A proline sat in the middle of the site on our target, the tRNA threonylcarbamoyladenosine biosynthesis protein TsaE from Cardinium. Isoleucines lay nearby, and acidic side chains bordered this nonpolar surface.

The target's sequence was: MILTSIEETLADTIHQLLHKAGSHRIFLLEGPIGAGKTTLIKGLCNALGVMDVVHSPTFALINEYKTIDNGCMYHFDCYRMHGISDAIALDFESYFSSGYYCFIEWPSKIEPILPEHHFLIRLEIATPNSRNLICSSY

The starting design, a minibinder of 66 residues, was: QREMGFYFRKNPLFRRFYEAVKEGKTVKEFLKSDGLSYEELKEKIKKSPFFRELYEYAILLEKERN

Predicted structure:
């Protein structure tokens, strides 16, 4: 388990997270509203060569971003989901098995269909300007 | 600490039902191919909100077929 503050050194934090994640493509992000999950995903996507503007997938549930190597990344926000039927109907599993990066906010909403191999990041608010990141590789 | 990502492995009946629904099978077709009675499925639905959600989705898909 690794604890890292993201205040003032976000770029260094992103590099440490990607190093620790290794070959993982499925990123689960847990934390309360306002913890900075989308901000962290922006940093991860930028370091991985995203070409699109990263923003919360509000009502769409899934955003697809293009990367500089003609690939893509998927960004999921499960906050507004009412149950796992939405994830089944949209075939979330096909995204998880695609080989592309998947960044999943509020992953507990779809617990039954989450892949076993993933990198979990728990964000805890320490102060208004700092976060503790608790990381687990599975 | 919650063990996310292991539900399919820990719940093989749920995984088989999930796959059957993705393949377009009806609940009746799944029960027949899996060798499971409807009463056995009802027990799982009673105990598990996730089984209930999957069952309800399967029924919805059957109704949408006409």
């Amino acid at each position: 388990m690794i604890l890292t503050s993201i205040e003032e050194t976000l770029a260094d934090t992103i590099h440490q997270l990607l190093h620790k994640a290794g070959s993982h493509r499925i990123f689960l992000l847990e934390g309360p509203i306002g913890a900075g999950k989308t901000t962290l995903i922006k940093g991860l996507c930028n370091a991985l060569g995203v070409m699109d503007v990263v923003h919360s997938p509000t009502f769409a549930l899934i955003n697809e971003y293009k990367t500089i190597d003609n690939g893509c990344m998927y960004h999921f926000d499960c906050y507004r989901m009412h149950g796992i039927s939405d994830a089944i109907a949209l075939d979330f599993e096909s995204y998880f098995s695609s080989g592309y990066y998947c960044f999943i906010e509020w992953p507990s909403k779809i617990e039954p269909i989450l892949p076993e191999h993933h990198f979990l990041i728990r964000l805890e608010i320490a102060t208004p300007n700092s976060r503790n990141l608790i990381c687990s590789s599975y | 600490q919650r063990e996310m990502g292991f539900y399919f492995r820990k719940n093989p009946l749920f995984r088989r039902f999930y796959e059957a629904v993705k393949e377009g099978k009806t609940v009746k077709e799944f029960l027949k191919s899996d060798g499971l009675s409807y009463e056995e499925l009802k027990e799982k639905i009673k105990k598990s909100p996730f089984f209930r959600e999957l069952y309800e989705y399967a029924i919805l898909l059957e109704k949408e077929r006409n």

All the structures and binding effects here were computed, and experiments might tell a different story.

At the outset, the binder's opening loop and first helix lay against the target around P112, I113 and E116. Its second helix faced target I88 and E93, and its fifth met I84 and S85. Each candidate was made from the best design so far, the parent sequence.

The first candidate, containing Y57→A, was predicted to bind with about unchanged tightness. In the binder's fifth helix, tyrosine had rested on target S85 and I88. Alanine reached only S85, while binder E53 picked up target G83. The ring seemed dispensable here, but the parent sequence stayed as it was.

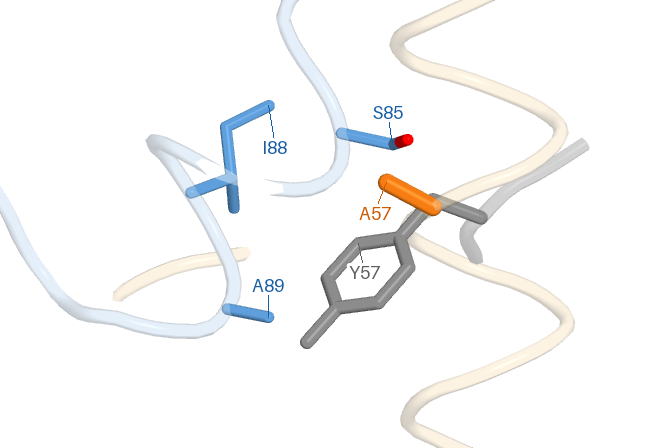
Y57→A is shown beside target S85, I88 and A89, with the old side chain gray, the new one orange and target residues blue. Throughout, dashed lines are the polar contacts of just the one model drawn; the text counts only contacts that most of the models share.

The modeling suggested that Y7→F, F8→A and K22→A together loosened binding. Binder Y7 and F8 had covered target P112 and I113, and binder K22 had formed salt bridges with target D91 and E93. This candidate could not be placed reliably, so lost packing and charge pairing were only plausible explanations.

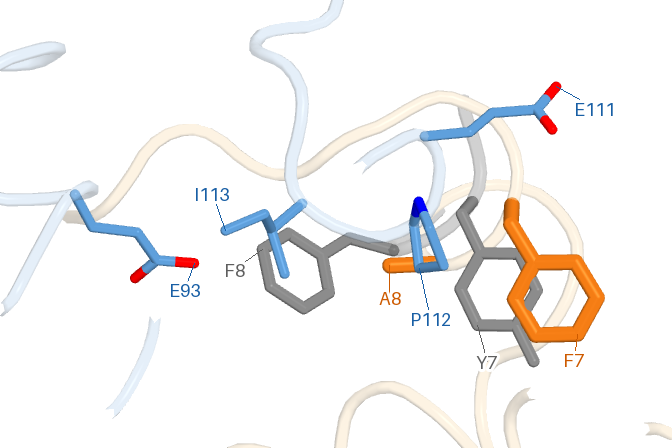
Y7→F and F8→A are shown with target E93, E111, P112 and I113.

After F14→Y, the predicted affinity was about the same. This second-helix ring kept target P112 and let go of I84, while binder F8 gained a contact with that same proline. The exchange may have been roughly even, and it was not kept.

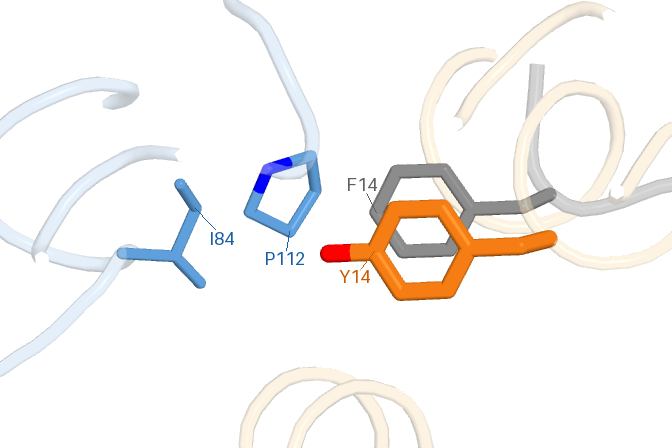
F14→Y appears beside target I84 and P112.

Given G5→L, the binder was expected to bind worse. The loop glycine had made a backbone-to-backbone hydrogen bond with target E116, and no dependable arrangement emerged with leucine. Glycine permits close approaches and backbone angles that other residues resist, which this loop may have needed.

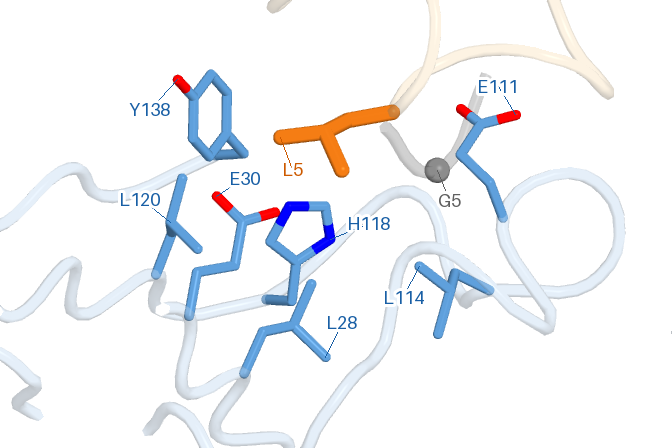
G5→L is shown among target L28, E30, L114, H118 and Y138.

The sequence containing E19→D bound more tightly in the prediction and became the parent sequence. Both acids, on the binder's second helix, sat near the like charge of target E93, though the shorter aspartate perhaps eased the repulsion. Elsewhere, binder M4 gained target S108, and binder E53 gained target G83.

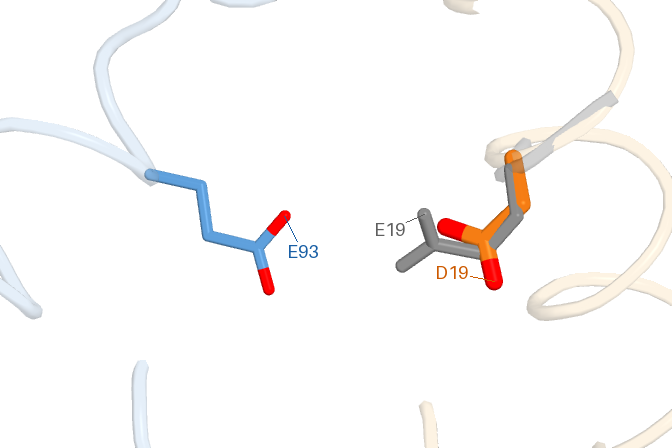
E19→D appears next to target E93.

Modeling indicated that R2→W, F6→N, F8→I and Y57→T weakened binding relative to the parent sequence. Binder R2 had only grazed target Y138, but the three aromatic residues had all packed against the target: F6 on E116 and Y138, F8 on I113, and Y57 on S85, I88 and A89. Removing so much ring surface may have hurt, although there was no trustworthy complex to inspect.

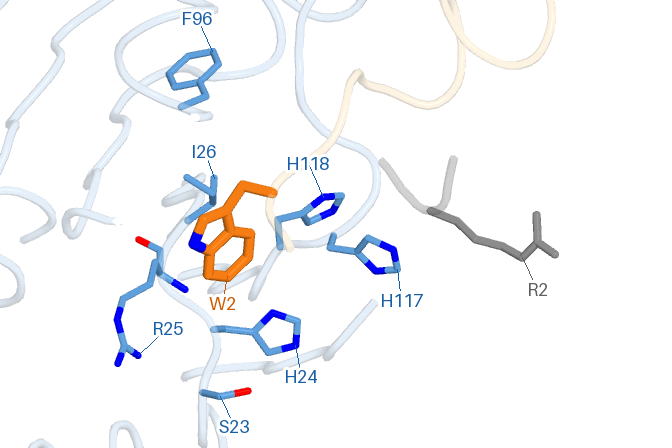
R2→W is laid onto the earlier design's pose, near target H24, R25, F96 and H118.

After E3→R, M4→Y, Y38→K and I59→A, the computed affinity was higher, and all four were carried forward. In the binder's opening loop, R3 now leaned on target Y138, where glutamate had found no steady partner. Binder Y4 kept methionine's contacts with target E30, P107, S108 and L114, gave up L120, added L28 and E111, and hydrogen-bonded to E30. A ring with a polar tip seemed well suited to this partly greasy, partly acidic patch.

Binder positions 38 and 59 had no lasting target contact before or after, and the bond from binder G5 to target E116 was lost. The loop mutations offered the most visible explanation, but none was tested alone.

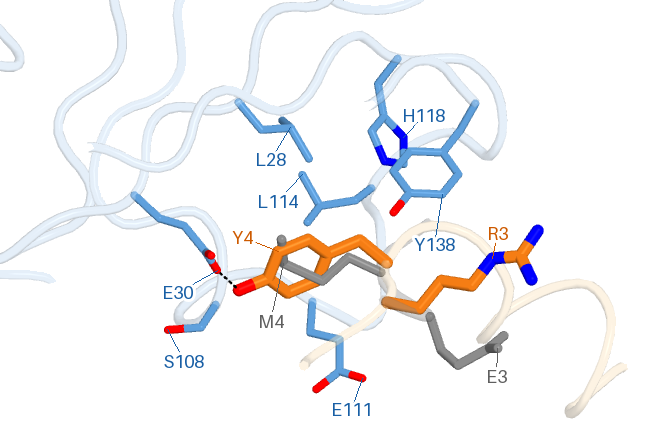
M4→Y and E3→R are shown with target L28, E30, S108, E111, L114 and Y138.

Given Y57→A in this new background, the binder was predicted to bind better, and the mutation was kept. Alanine again held only target S85, giving up I88 and A89. This time binder V21 reached target I88, binder F50 traded target I84 for E111, and binder G5 recovered its backbone bond, although binder Y18 lost its hydrogen bond to target E93. The small side chain may have let the helices settle differently. A mutation that had once made little difference evidently depended on the sequence around it.

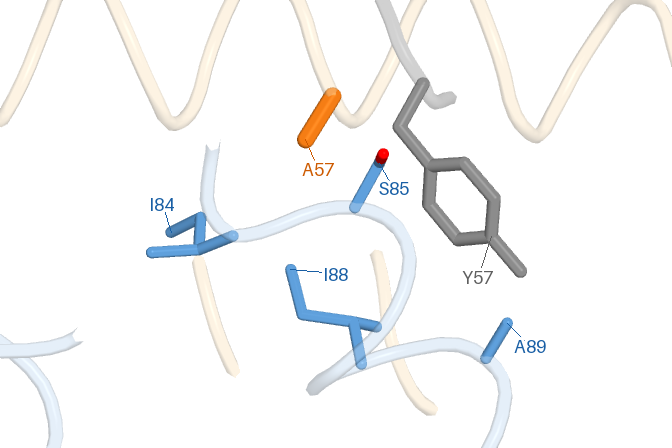
Y57→A appears against target I84, S85, I88 and A89.

The sequence containing Y4→M, D19→E, K38→Y and A57→Y was modeled as binding far more loosely. All four restored starting residues. Binder position 4 lost target L28, S108 and the hydrogen bond to E30, while binder 19 stayed near target E93 and binder 38 still had no steady partner. The returning Y57 touched target I88, and binder V21 and L61 both lost it, as though the ring had crowded them out.

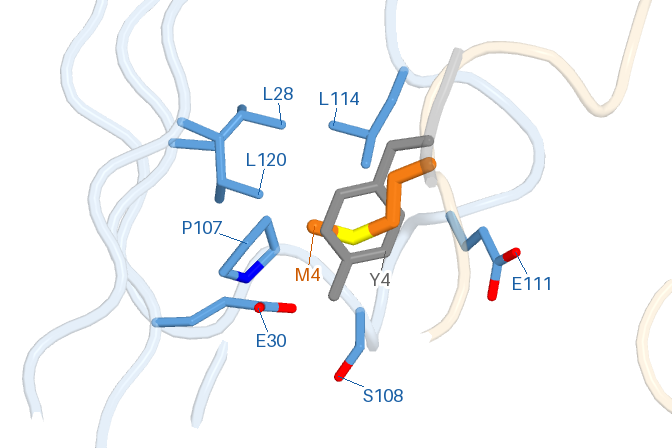
Y4→M is shown among target L28, E30, P107, S108, L114 and L120.

The modeled complex suggested that R9→K, F14→Y and K42→L tightened binding, and this became the parent sequence. Binder K9 preserved the salt bridge to target E116, binder Y14 stayed on target P112, and position 42 made no stable target contact either way. Binder L61 gained target S85 as binder L54 lost target I84. These small shifts did not really explain the gain.

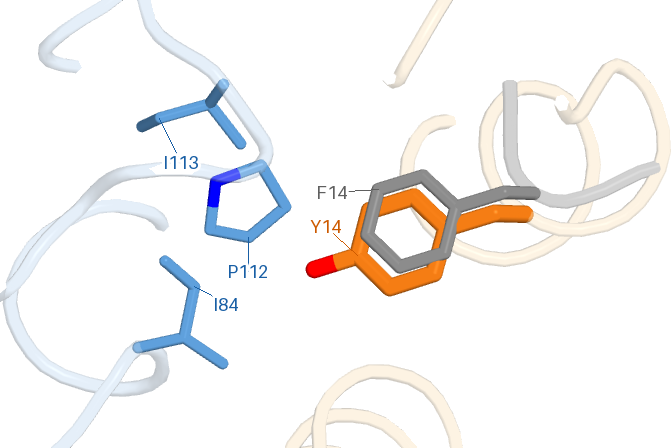
F14→Y is shown with target I84, P112 and I113.

After G5→A, F50→M and L60→M, the predicted affinity was lower. In the binder, M50 kept the ring's contacts with target E111 and P112, and position 60 still just brushed target S85. The larger change lay around binder A5, whose backbone bonded to target E111 in place of E116. Binder F6 gained target E111 and P112, binder Y7 slid from target P112 to P115, and binder K9 lost its salt bridge. That fitted a need for glycine, without proving it.

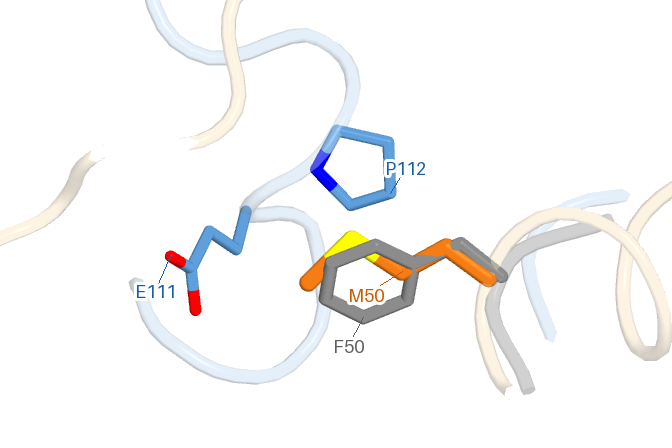
F50→M appears beside target E111 and P112.

With F8→N alone, the binder was expected to hold the target less well. The first-helix phenylalanine had lain on target I113, whereas asparagine barely reached P112. Binder Y18 gained target I84, but that apparently could not make up for replacing a hydrophobic ring with a small polar group.

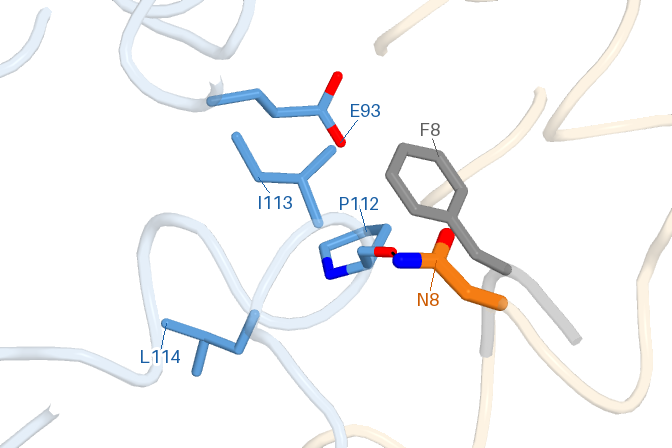
F8→N is shown near target E93, P112, I113 and L114.

The sequence containing L61→K was computed to bind more loosely. From the fifth helix, leucine had nestled against target S85 and I88, while lysine merely skimmed I88. Although binder E53 gained target G83, a charged, flexible side chain seemed poor cover for that isoleucine.

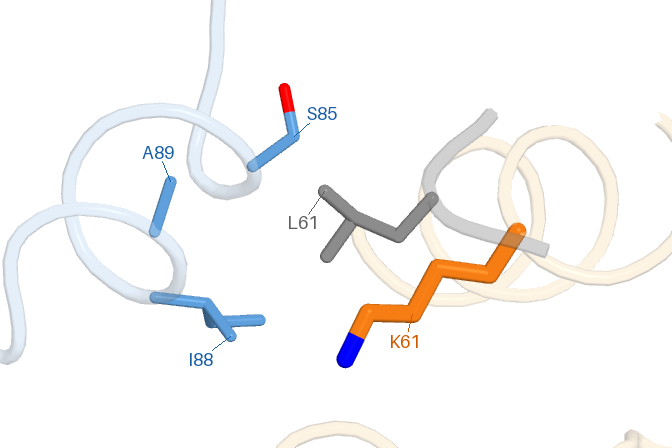
L61→K appears with target S85, I88 and A89.

The modeled complex suggested that R2→S, K38→L and A57→Y loosened binding greatly. Binder S2 gained a hydrogen bond to target H118 and contact with Y138, and binder 38 remained unengaged. But as Y57 reached target I88, binder V21 lost that residue, and binder L61 lost both it and target S85. Once more the bulky ring appeared to displace its neighbors.

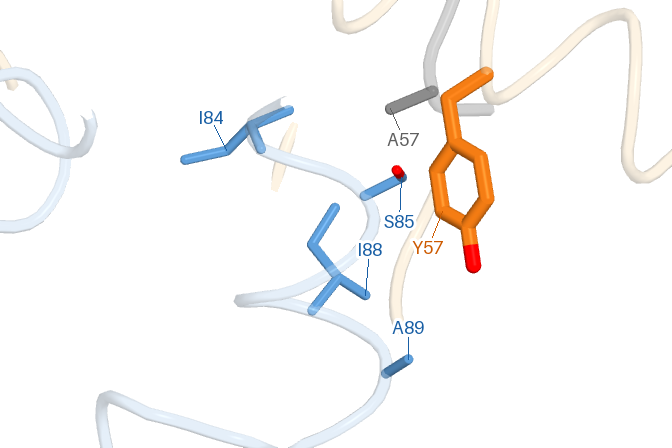
A57→Y is shown against target I84, S85, I88 and A89.

After Y14→L, A57→S and L61→N, the computed affinity was far lower. Each position gave up packing: binder 14 left target P112, binder 57 scarcely met target S85, and binder 61 lost target S85 and I88. New contacts from binder F8, Y18 and F50 to target P112, E93 and K109, respectively, apparently did not compensate.

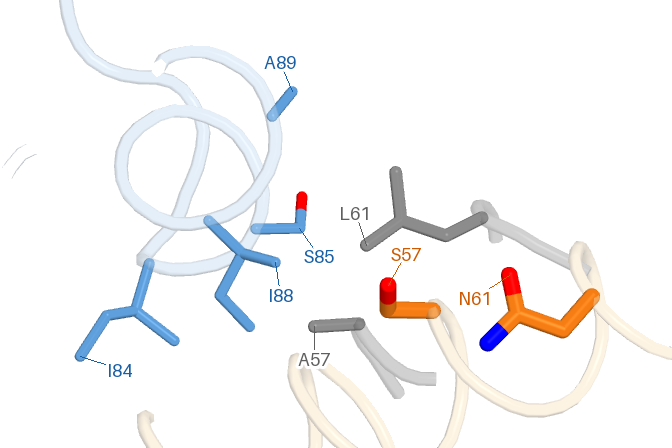
A57→S and L61→N appear beside target I84, S85, I88 and A89.

Given R2→Q, E53→D, L54→P and L61→R, the binder was predicted to bind far worse. Binder R2 had lacked a steady partner, but E53 had hydrogen-bonded to the backbone of target I84, binder L54 had lightly touched target I84 and I88, and binder L61 had covered target S85 and I88. With no reliable placement, the causes remained guesses: aspartate might have fallen short, proline might have disrupted the fifth helix, and arginine put charge where leucine had packed.

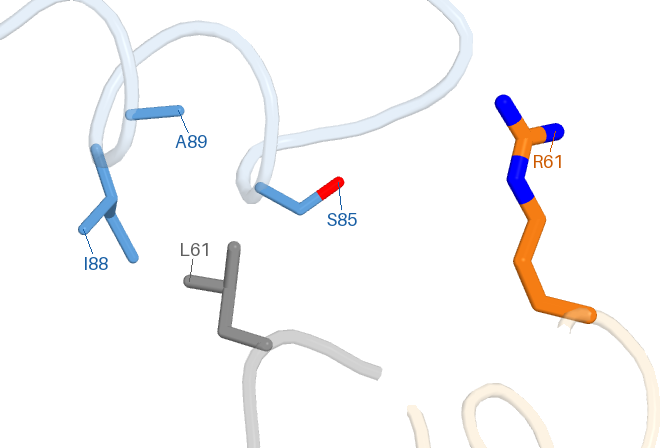
L61→R is laid onto the earlier design's pose, beside target S85, I88 and A89.

The sequence containing R3→E, F6→L, K10→R and Y14→F bound more loosely in the prediction. Binder position 3 lost target Y138 and hovered at the edge of E111, a like charge. Binder F14 retained target P112, and binder 6 and 10 had no steady contacts in either form. Binder Y4 gained a hydrogen bond to the backbone of target S108, and binder L54 gained target I84, while binder L61 lost target S85. Losing the arginine at 3 was a plausible cause, though not an isolated one.

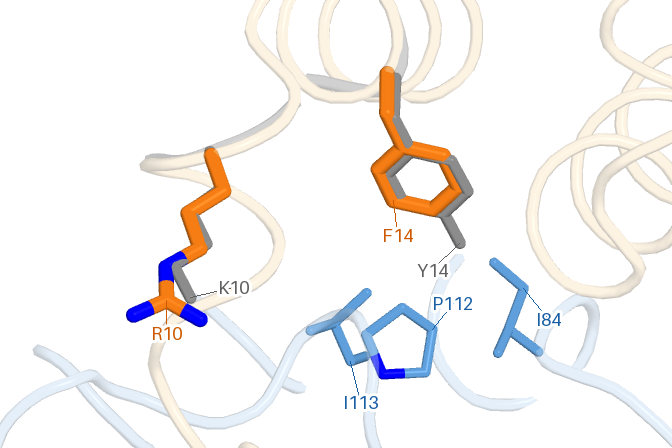
Y14→F and K10→R are shown with target I84, P112 and I113.

The best design overall was therefore the tenth candidate, carrying E3→R, M4→Y, R9→K, F14→Y, E19→D, Y38→K, K42→L, Y57→A and I59→A. It had a confidently modeled interface and was predicted to bind far better than the start.

Its sequence was: QRRYGFYFKKNPLYRRFYDAVKEGKTVKEFLKSDGLSKEELLEKIKKSPFFRELYEAAALLEKERN

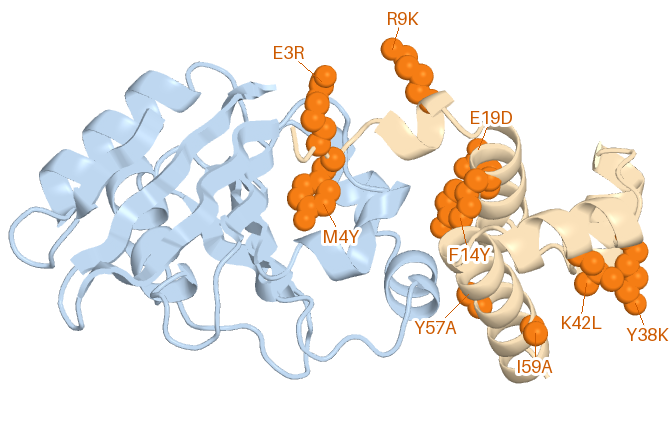
The whole final complex is shown with the target pale blue, the binder pale orange and side chains that differ from the start as orange spheres.

So what did this target want? In the binder's opening loop, the predictions favored arginine at 3 against target Y138, tyrosine at 4 bonding to target E30, and glycine at 5 beside the backbone of target E116. Over target P112 and I113, the favored design set aromatic rings at binder 7, 8, 14, 18 and 50, with the clearest evidence for F8. It met the target's acids with positive charges, binder K9 pairing with target E116, binder R15 with target E93, and binder K22 with target D91 and E93. At binder 19, aspartate was preferred to glutamate.

Along the target helix bearing I84, S85 and I88, the predictions favored keeping binder E53's hydrogen bond, with a small alanine at 57 and nonpolar V21 and L61 packed nearby. They argued against adding a side chain at binder 5, putting polar or charged residues at 8 or 61, and restoring a bulky ring at 57 once its neighbors had closed in. More tentatively, they also disfavored an acid at 3 and a proline within the fifth helix.